Side-chain preferences of a nanobody designed against a YopX domain protein

The target was a YopX protein domain-containing protein from Bacteroidales, represented by the sequence: MANPQEASVKDFDLKKEICFDSIIIKLYDVPTKCKCNRNIVGENEKGELIWQIRDVNPSLDSPFTDIVYVDHEKIIAHNWLGADYYINIRTGIMQIVNRDSRLW

The starting binder was a nanobody (VHH) with the sequence: QLQLVESGGGLVQAGGSLRLSCTASGRILLMGWFRQGPGKEREFVASIGSTSGSTYYADSVKGRFTISRDNAKNTLYLQMNSLKSEDTAVYYCAKLNLIIIEGSGLPYVSADVWGKGTRVTVSS

Backbone model:
Amino acid sequence: MANPQEASVKDFDLKKEICFDSIIIKLYDVPTKCKCNRNIVGENEKGELIWQIRDVNPSLDSPFTDIVYVDHEKIIAHNWLGADYYINIRTGIMQIVNRDSRLW
Amino acid sequence: QLQLVESGGGLVQAGGSLRLSCTASGRILLMGWFRQGPGKEREFVASIGSTSGSTYYADSVKGRFTISRDNAKNTLYLQMNSLKSEDTAVYYCAKLNLIIIEGSGLPYVSADVWGKGTRVTVSS
């Protein structure tokens, strides 16, 4: 049985999907009248949930707006407030992007 | 070295059917079919993941073509029905690294190993 938070995310429209290896990463489009910062999931090929993105700041309305493939280990997720996170493809674990490293 | 060998191409009349096969020398997680018509760029046709649940098709072949695979035989199939003259092309099997889908548009697909191709000619 899926986590209730995870099930509600699947009611939203699918915006973008990245299939790498046996993992399908899905970004859902959160309507303006809804609040959900957990709108990225990782699924196996059977559609079973492996991970769902953590809500890093529950007091803000900051859903993710884009996901970008980087390499076999990670994607970048971009939220509505302009923050970037590395997300591990297999685990969904987040790490904030170091802005100083971007100068290279 | 991973090798891919296509077979099953030939001459067929419009409205007819063909089944293409692609045998791989090893296991592949993501596989797909591409085609290149005369004077045209190679274009995506269909892709399938390691299980039968994840399939994607170019709009031009949806409803007419079916991709499938037999993992025990390391073999990829393309069942082509209701063939049209526009389907005339050399068909290539490929190992895929990545599939990205945004909206209802054509997916971005990255391939790194290609077969030699099999020719399909659809006569009117």

The site comprised the target's strand from K15 to F20, the adjoining residues L14, D21 and S22, the strand residues I24 and Y69, and a loop from N44 to G47. In the starting design, the binder's third complementarity-determining region (CDR3) paired with the K15 to F20 strand through backbone hydrogen bonds, while CDR2 met target E45. Residues are numbered sequentially along each chain, not by an antibody scheme. All structures and binding effects described here were predicted by computation, and none was measured.

The first variant changed T to S at position 51, in CDR2, and its predicted affinity increased. T51 had rested against target E45 and made hydrogen bonds to it, whereas S51 lay against target I24. Serine keeps the hydroxyl of threonine but lacks its methyl group, which may have let the loop settle differently, although the contacts alone did not explain the gain. The edit was carried forward.

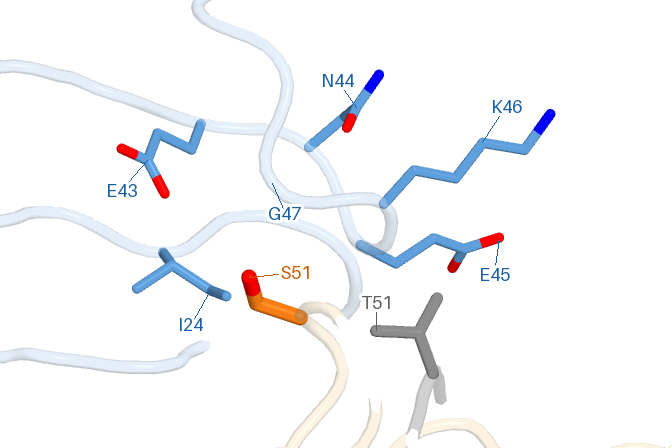
T to S at position 51, with the old binder laid onto the new pose, showing the old side chain in gray, the new in orange, and target residues including I24 and E45 in blue. Throughout, dashed lines are the polar contacts of just the one model drawn; the text follows the consensus of the predictions, so the two can differ.

Changing I to D at position 99, in CDR3, gave far worse predicted binding than the best design so far. I99 had packed against target C19 and shared a backbone hydrogen bond with it, but the variant could not be placed reliably. Aspartate is costly to bury and a poor strand former, and either property could have disrupted the pairing.

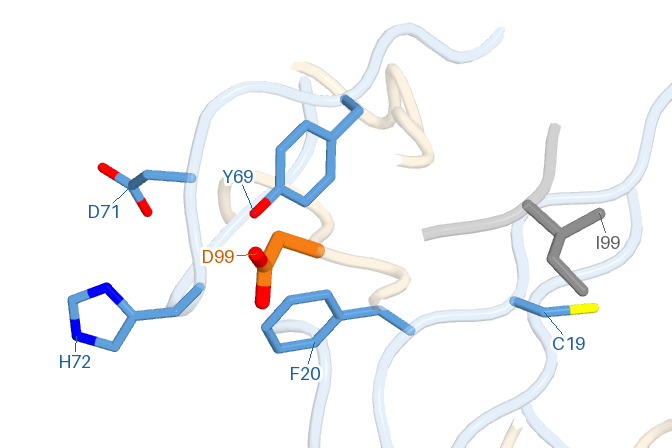
I to D at position 99, laid onto the earlier pose near target C19, F20 and Y69.

The edit from I to L at position 101 essentially left modelled binding as it was. Both residues made a backbone hydrogen bond with target E17 and lay against it, suggesting that the branching of this side chain mattered little. I101 was retained.

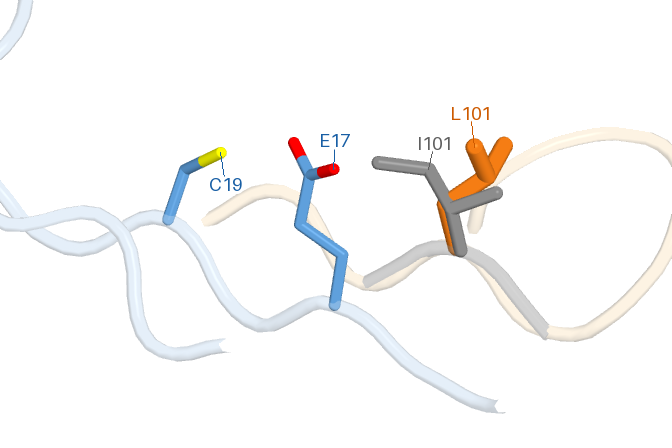
I to L at position 101, beside target E17 and C19.

With S to H at position 51, predicted affinity was maintained. Where S51 had touched target I24, the larger histidine leaned on E45 and K46 in the target's loop. One contact appeared to compensate for the other, and S51 stayed.

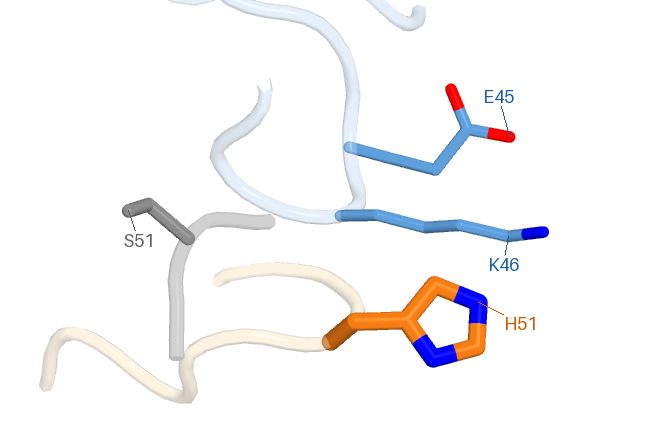
S to H at position 51, with the old binder laid onto the new pose near target E45 and K46.

The variant with S to K at position 50 was computed to be about equivalent to the best design so far. S50 had only grazed target I24 and E45, whereas K50 and its neighbour S51 each gained a backbone hydrogen bond to E45. These brought no evident benefit, and the lysine formed no salt bridge with the glutamate. The edit was not kept.

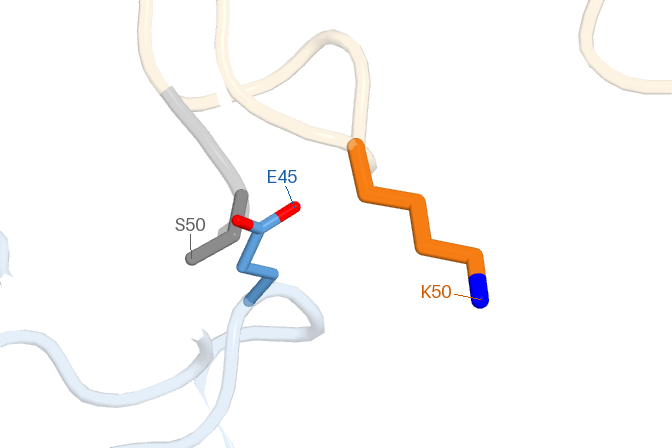
S to K at position 50, with the old binder laid onto the new pose near target E45.

The effect of I to L at position 100 was to reduce predicted binding sharply. I100 had packed against target I18 in the middle of the paired strand, and no dependable complex emerged with leucine. Because the two residues are isomers, shape was the likely cause: isoleucine branches next to the backbone, which favors an extended strand and may have fitted I18 more closely.

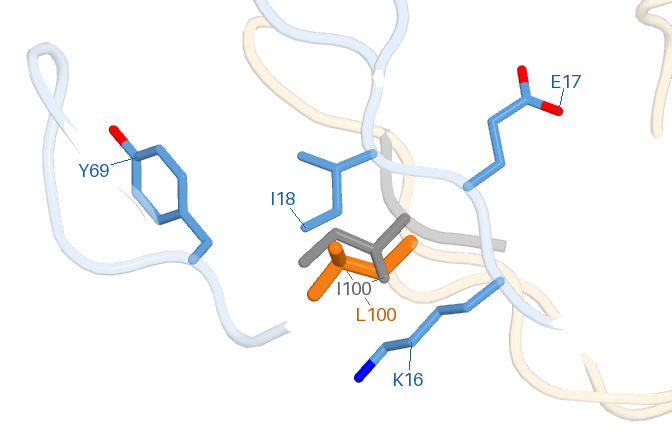
I to L at position 100, near target K16, E17, I18 and Y69.

Predicted affinity decreased with L to M at position 98. L98 had sat against the aromatic rings of target F20 and Y69, while the variant's placement was uncertain. Methionine is also hydrophobic, but its flexible, unbranched chain may have filled this space less well.

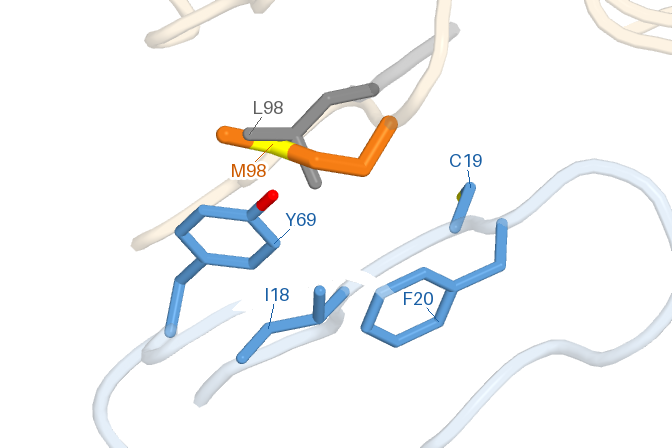
L to M at position 98, with target residues including F20 and Y69.

Against the best design so far, I to D at position 101 was predicted to bind far worse. I101 had both paired with and packed against target E17, and the variant had no credible binding arrangement. A carboxylate here would probably repel that glutamate, as well as suiting the strand poorly.

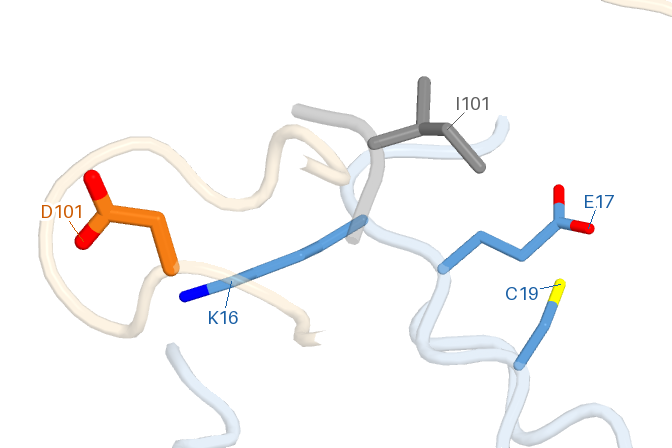
I to D at position 101, laid onto the earlier pose near target K16, E17 and C19.

Changing L to W at position 98 greatly weakened modelled binding. The contacts of leucine with target F20 and Y69 gave way to a complex too uncertain to interpret. Although aromatic rings often pack well together, the indole was probably too bulky for this space.

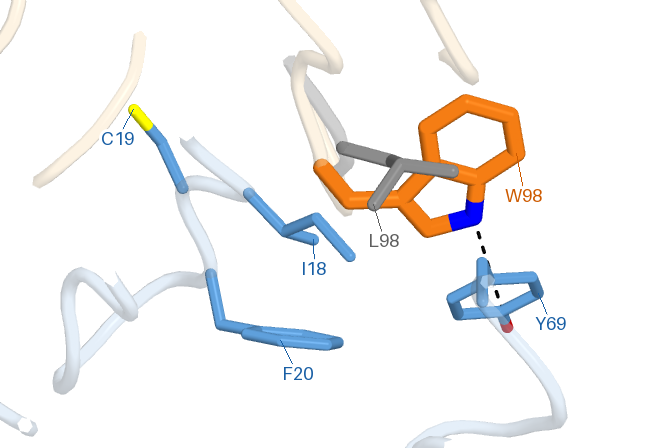
L to W at position 98, near target I18, C19, F20 and Y69.

The variant with L to F at position 98 had lower predicted affinity. F98 still lay against target Y69 but lacked the contact that leucine made with target F20. A flat, rigid ring apparently could not engage both partners at once.

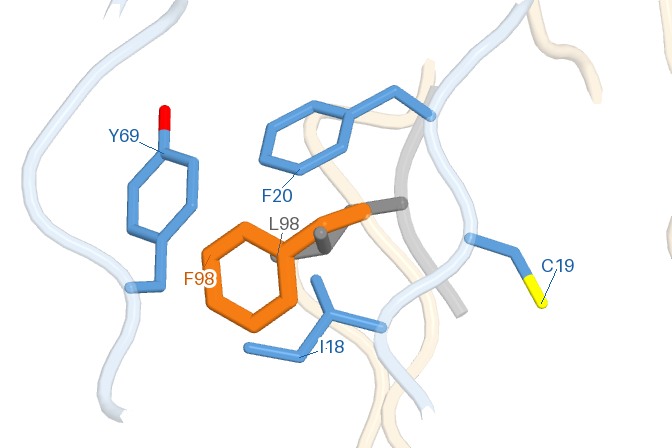
L to F at position 98, with target residues including F20 and Y69.

With L to P at position 98, computed binding was far worse than in the best design so far. No reliable arrangement replaced the packing of leucine on target F20 and Y69. Proline has little reach and restricts the backbone, so it may have both vacated this surface and distorted the strand. L98 remained in place.

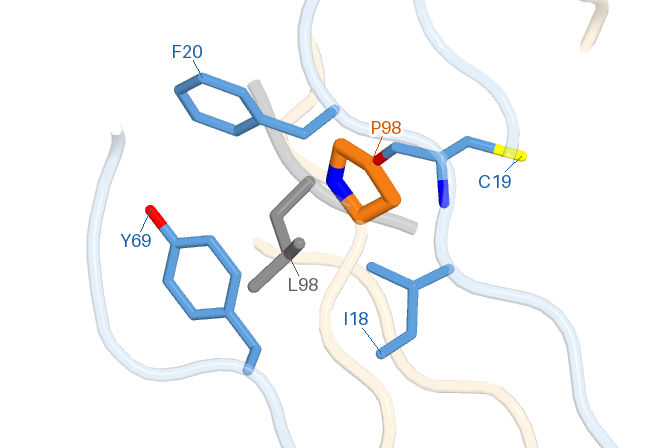
L to P at position 98, laid onto the earlier pose near target F20 and Y69.

The edit from P to T at position 107, further along CDR3, strengthened predicted binding. Neither residue made a persistent contact with the target, but binder E102 no longer sat close to the similarly charged target D66. Removing the constraint of proline may have let the loop ease this repulsion, an indirect and tentative explanation. T107 was carried forward with S51.

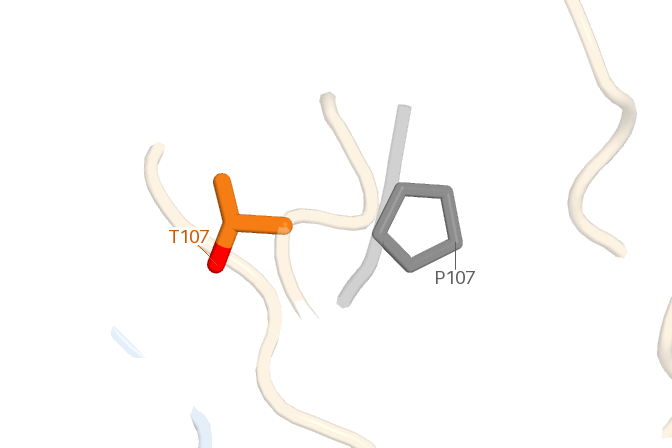
P to T at position 107, with no target residue near enough to be drawn.

Expected affinity fell with Y to M at position 56, just beyond the CDR2 loop. Y56 had made a hydrogen bond to target E17 in the starting design, but had no stable target contact in the best design so far, and M56 had none either. The contacts therefore did not account for the loss.

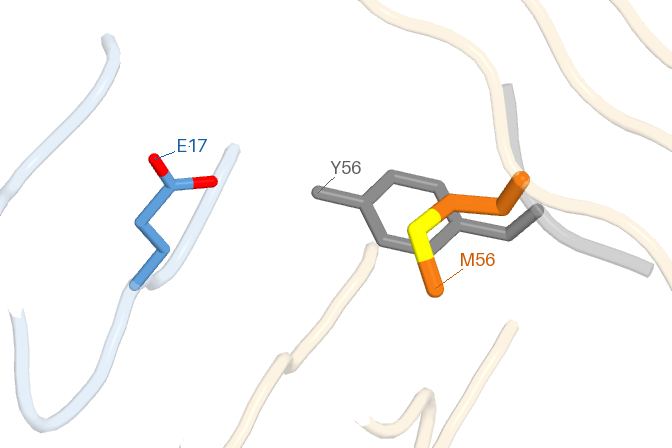
Y to M at position 56, shown with target E17.

The variant with N to L at position 97 was predicted to bind less well than the best design so far. It preserved the backbone hydrogen bond with target D21 and added packing against target F20. The extra hydrophobic contact was thus not enough to help, and the source of the penalty was unclear.

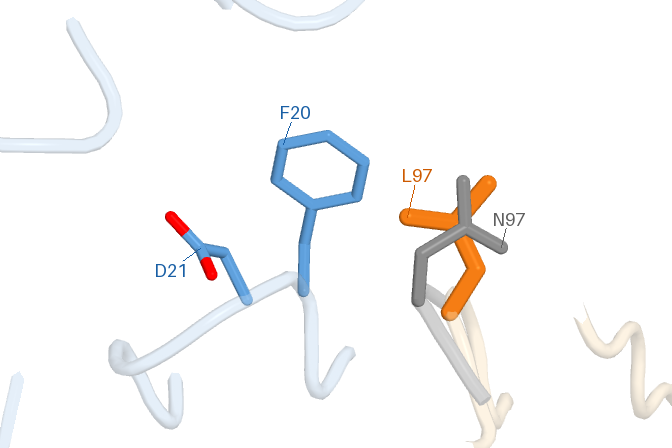
N to L at position 97, beside target F20 and D21.

The effect of E to Y at position 102 was to reduce modelled binding. E102 had lain along target K16 and formed a salt bridge with it, whereas the neutral tyrosine kept only the packing. Losing the charge pair probably outweighed a new contact between binder S51 and target E45.

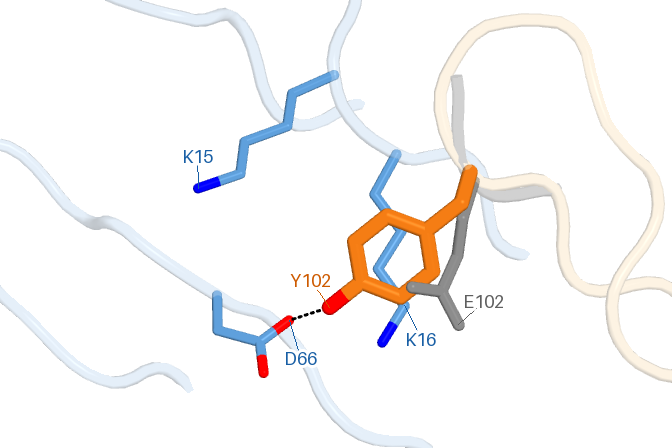
E to Y at position 102, near target K15, K16 and D66.

Predicted affinity rose with L to S at position 30, in CDR1. L30 had only brushed target C19 and D21, and S30 made no lasting contact. Elsewhere, binder K95 gained a salt bridge with target D21 and binder S51 packed against target E45, although the acidic binder residue D112 also came close to D21. The smaller side chain may have made room for the new charge pair. S30 joined S51 and T107 in the best design so far.

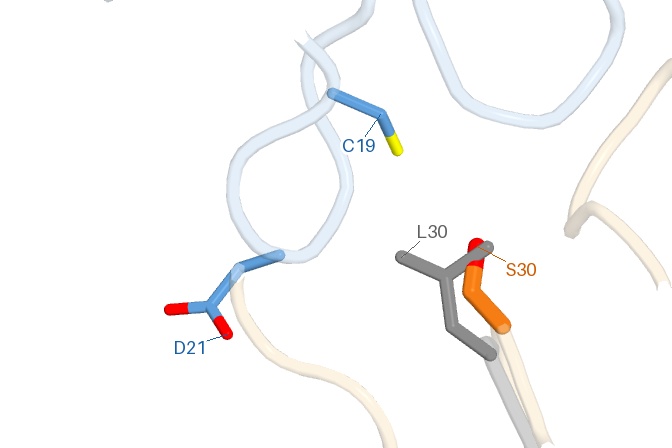
L to S at position 30, near target C19 and D21.

Changing N to K at position 97 gave computed binding comparable to the best design so far. Like leucine before it, lysine kept the backbone hydrogen bond with target D21 and added contact with target F20. Its polar tip may have been easier to accommodate, though the two edits were tested in different backgrounds. N97 was retained.

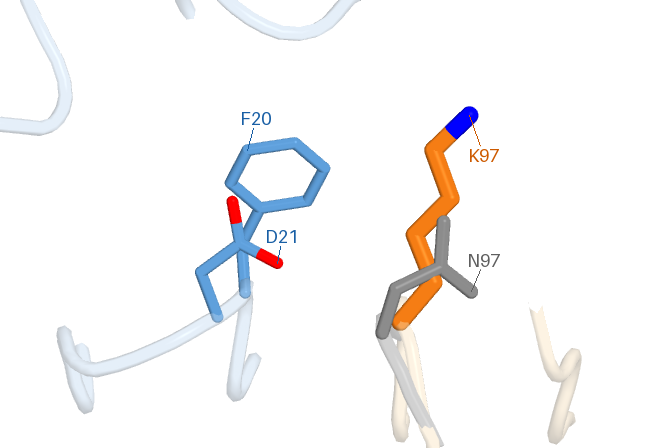
N to K at position 97, beside target F20 and D21.

The edit from D to H at position 112, near the end of CDR3, weakened predicted binding. D112 had been close to the negative charge of target D21, while H112 had no consistent target contact. Relieving that repulsion might have been expected to help, so the contacts did not explain the result. The aspartate may have supported the binder's own loop structure.

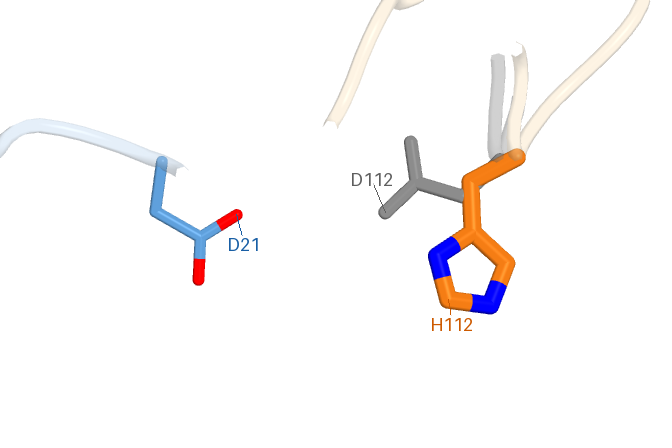
D to H at position 112, shown with target D21.

Predicted affinity was maintained with I to Y at position 101. Tyrosine preserved the backbone hydrogen bond and packing with target E17 and also reached target C19. The position thus seemed to have room for a large uncharged side chain without rewarding it, and I101 was kept.

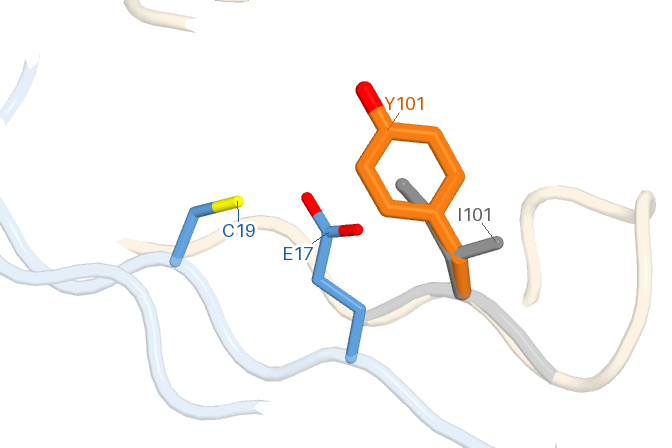
I to Y at position 101, beside target E17 and C19.

The best design overall combined T to S at position 51, P to T at position 107 and L to S at position 30. It was predicted to bind far better than the start, with moderate confidence in the modelled interface. Its sequence was: QLQLVESGGGLVQAGGSLRLSCTASGRILSMGWFRQGPGKEREFVASIGSSSGSTYYADSVKGRFTISRDNAKNTLYLQMNSLKSEDTAVYYCAKLNLIIIEGSGLTYVSADVWGKGTRVTVSS

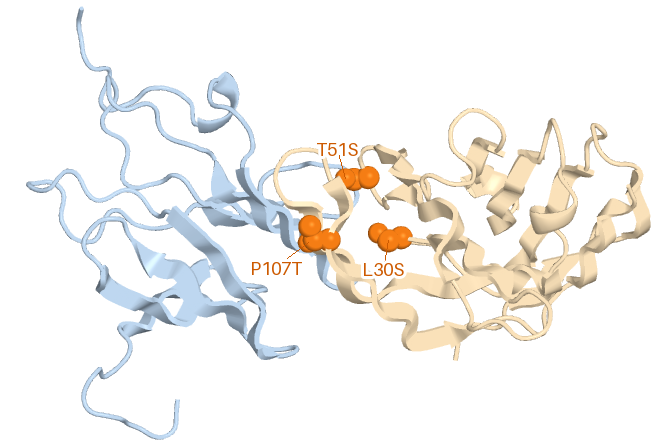
The whole final complex, with the target in pale blue, the binder in pale orange, and side chains that differ from the start as orange spheres.

Taken together, the predictions favored a binder whose CDR3 paired with the target's strand, with backbone hydrogen bonds from binder N97, I99, I101 and G103 to target D21, C19, E17 and K15, respectively. Shape appeared to matter most at binder position 98, where leucine met target F20 and Y69, and at position 100, where isoleucine met target I18. Isoleucine was much preferred to aspartate at position 99. Position 101 accepted isoleucine, leucine or tyrosine, and position 97 asparagine or lysine. Glutamate was preferred to tyrosine at position 102, beside target K16, although the final model showed packing there without the earlier salt bridge.

Around this core, the favored design met the target's acidic residues with basic ones, pairing binder K95 with target D21 and binder R27 with target E45, while binder L29 lay against target S22 and E45. The predictions preferred serine at position 30, serine or histidine at 51 and threonine at 107. They argued against aspartate at 99 or 101, leucine at 97 or 100, and methionine, proline or the aromatic residues tried at 98. They also favored keeping binder Y56 and D112, even though neither made an obviously helpful target contact in the final model.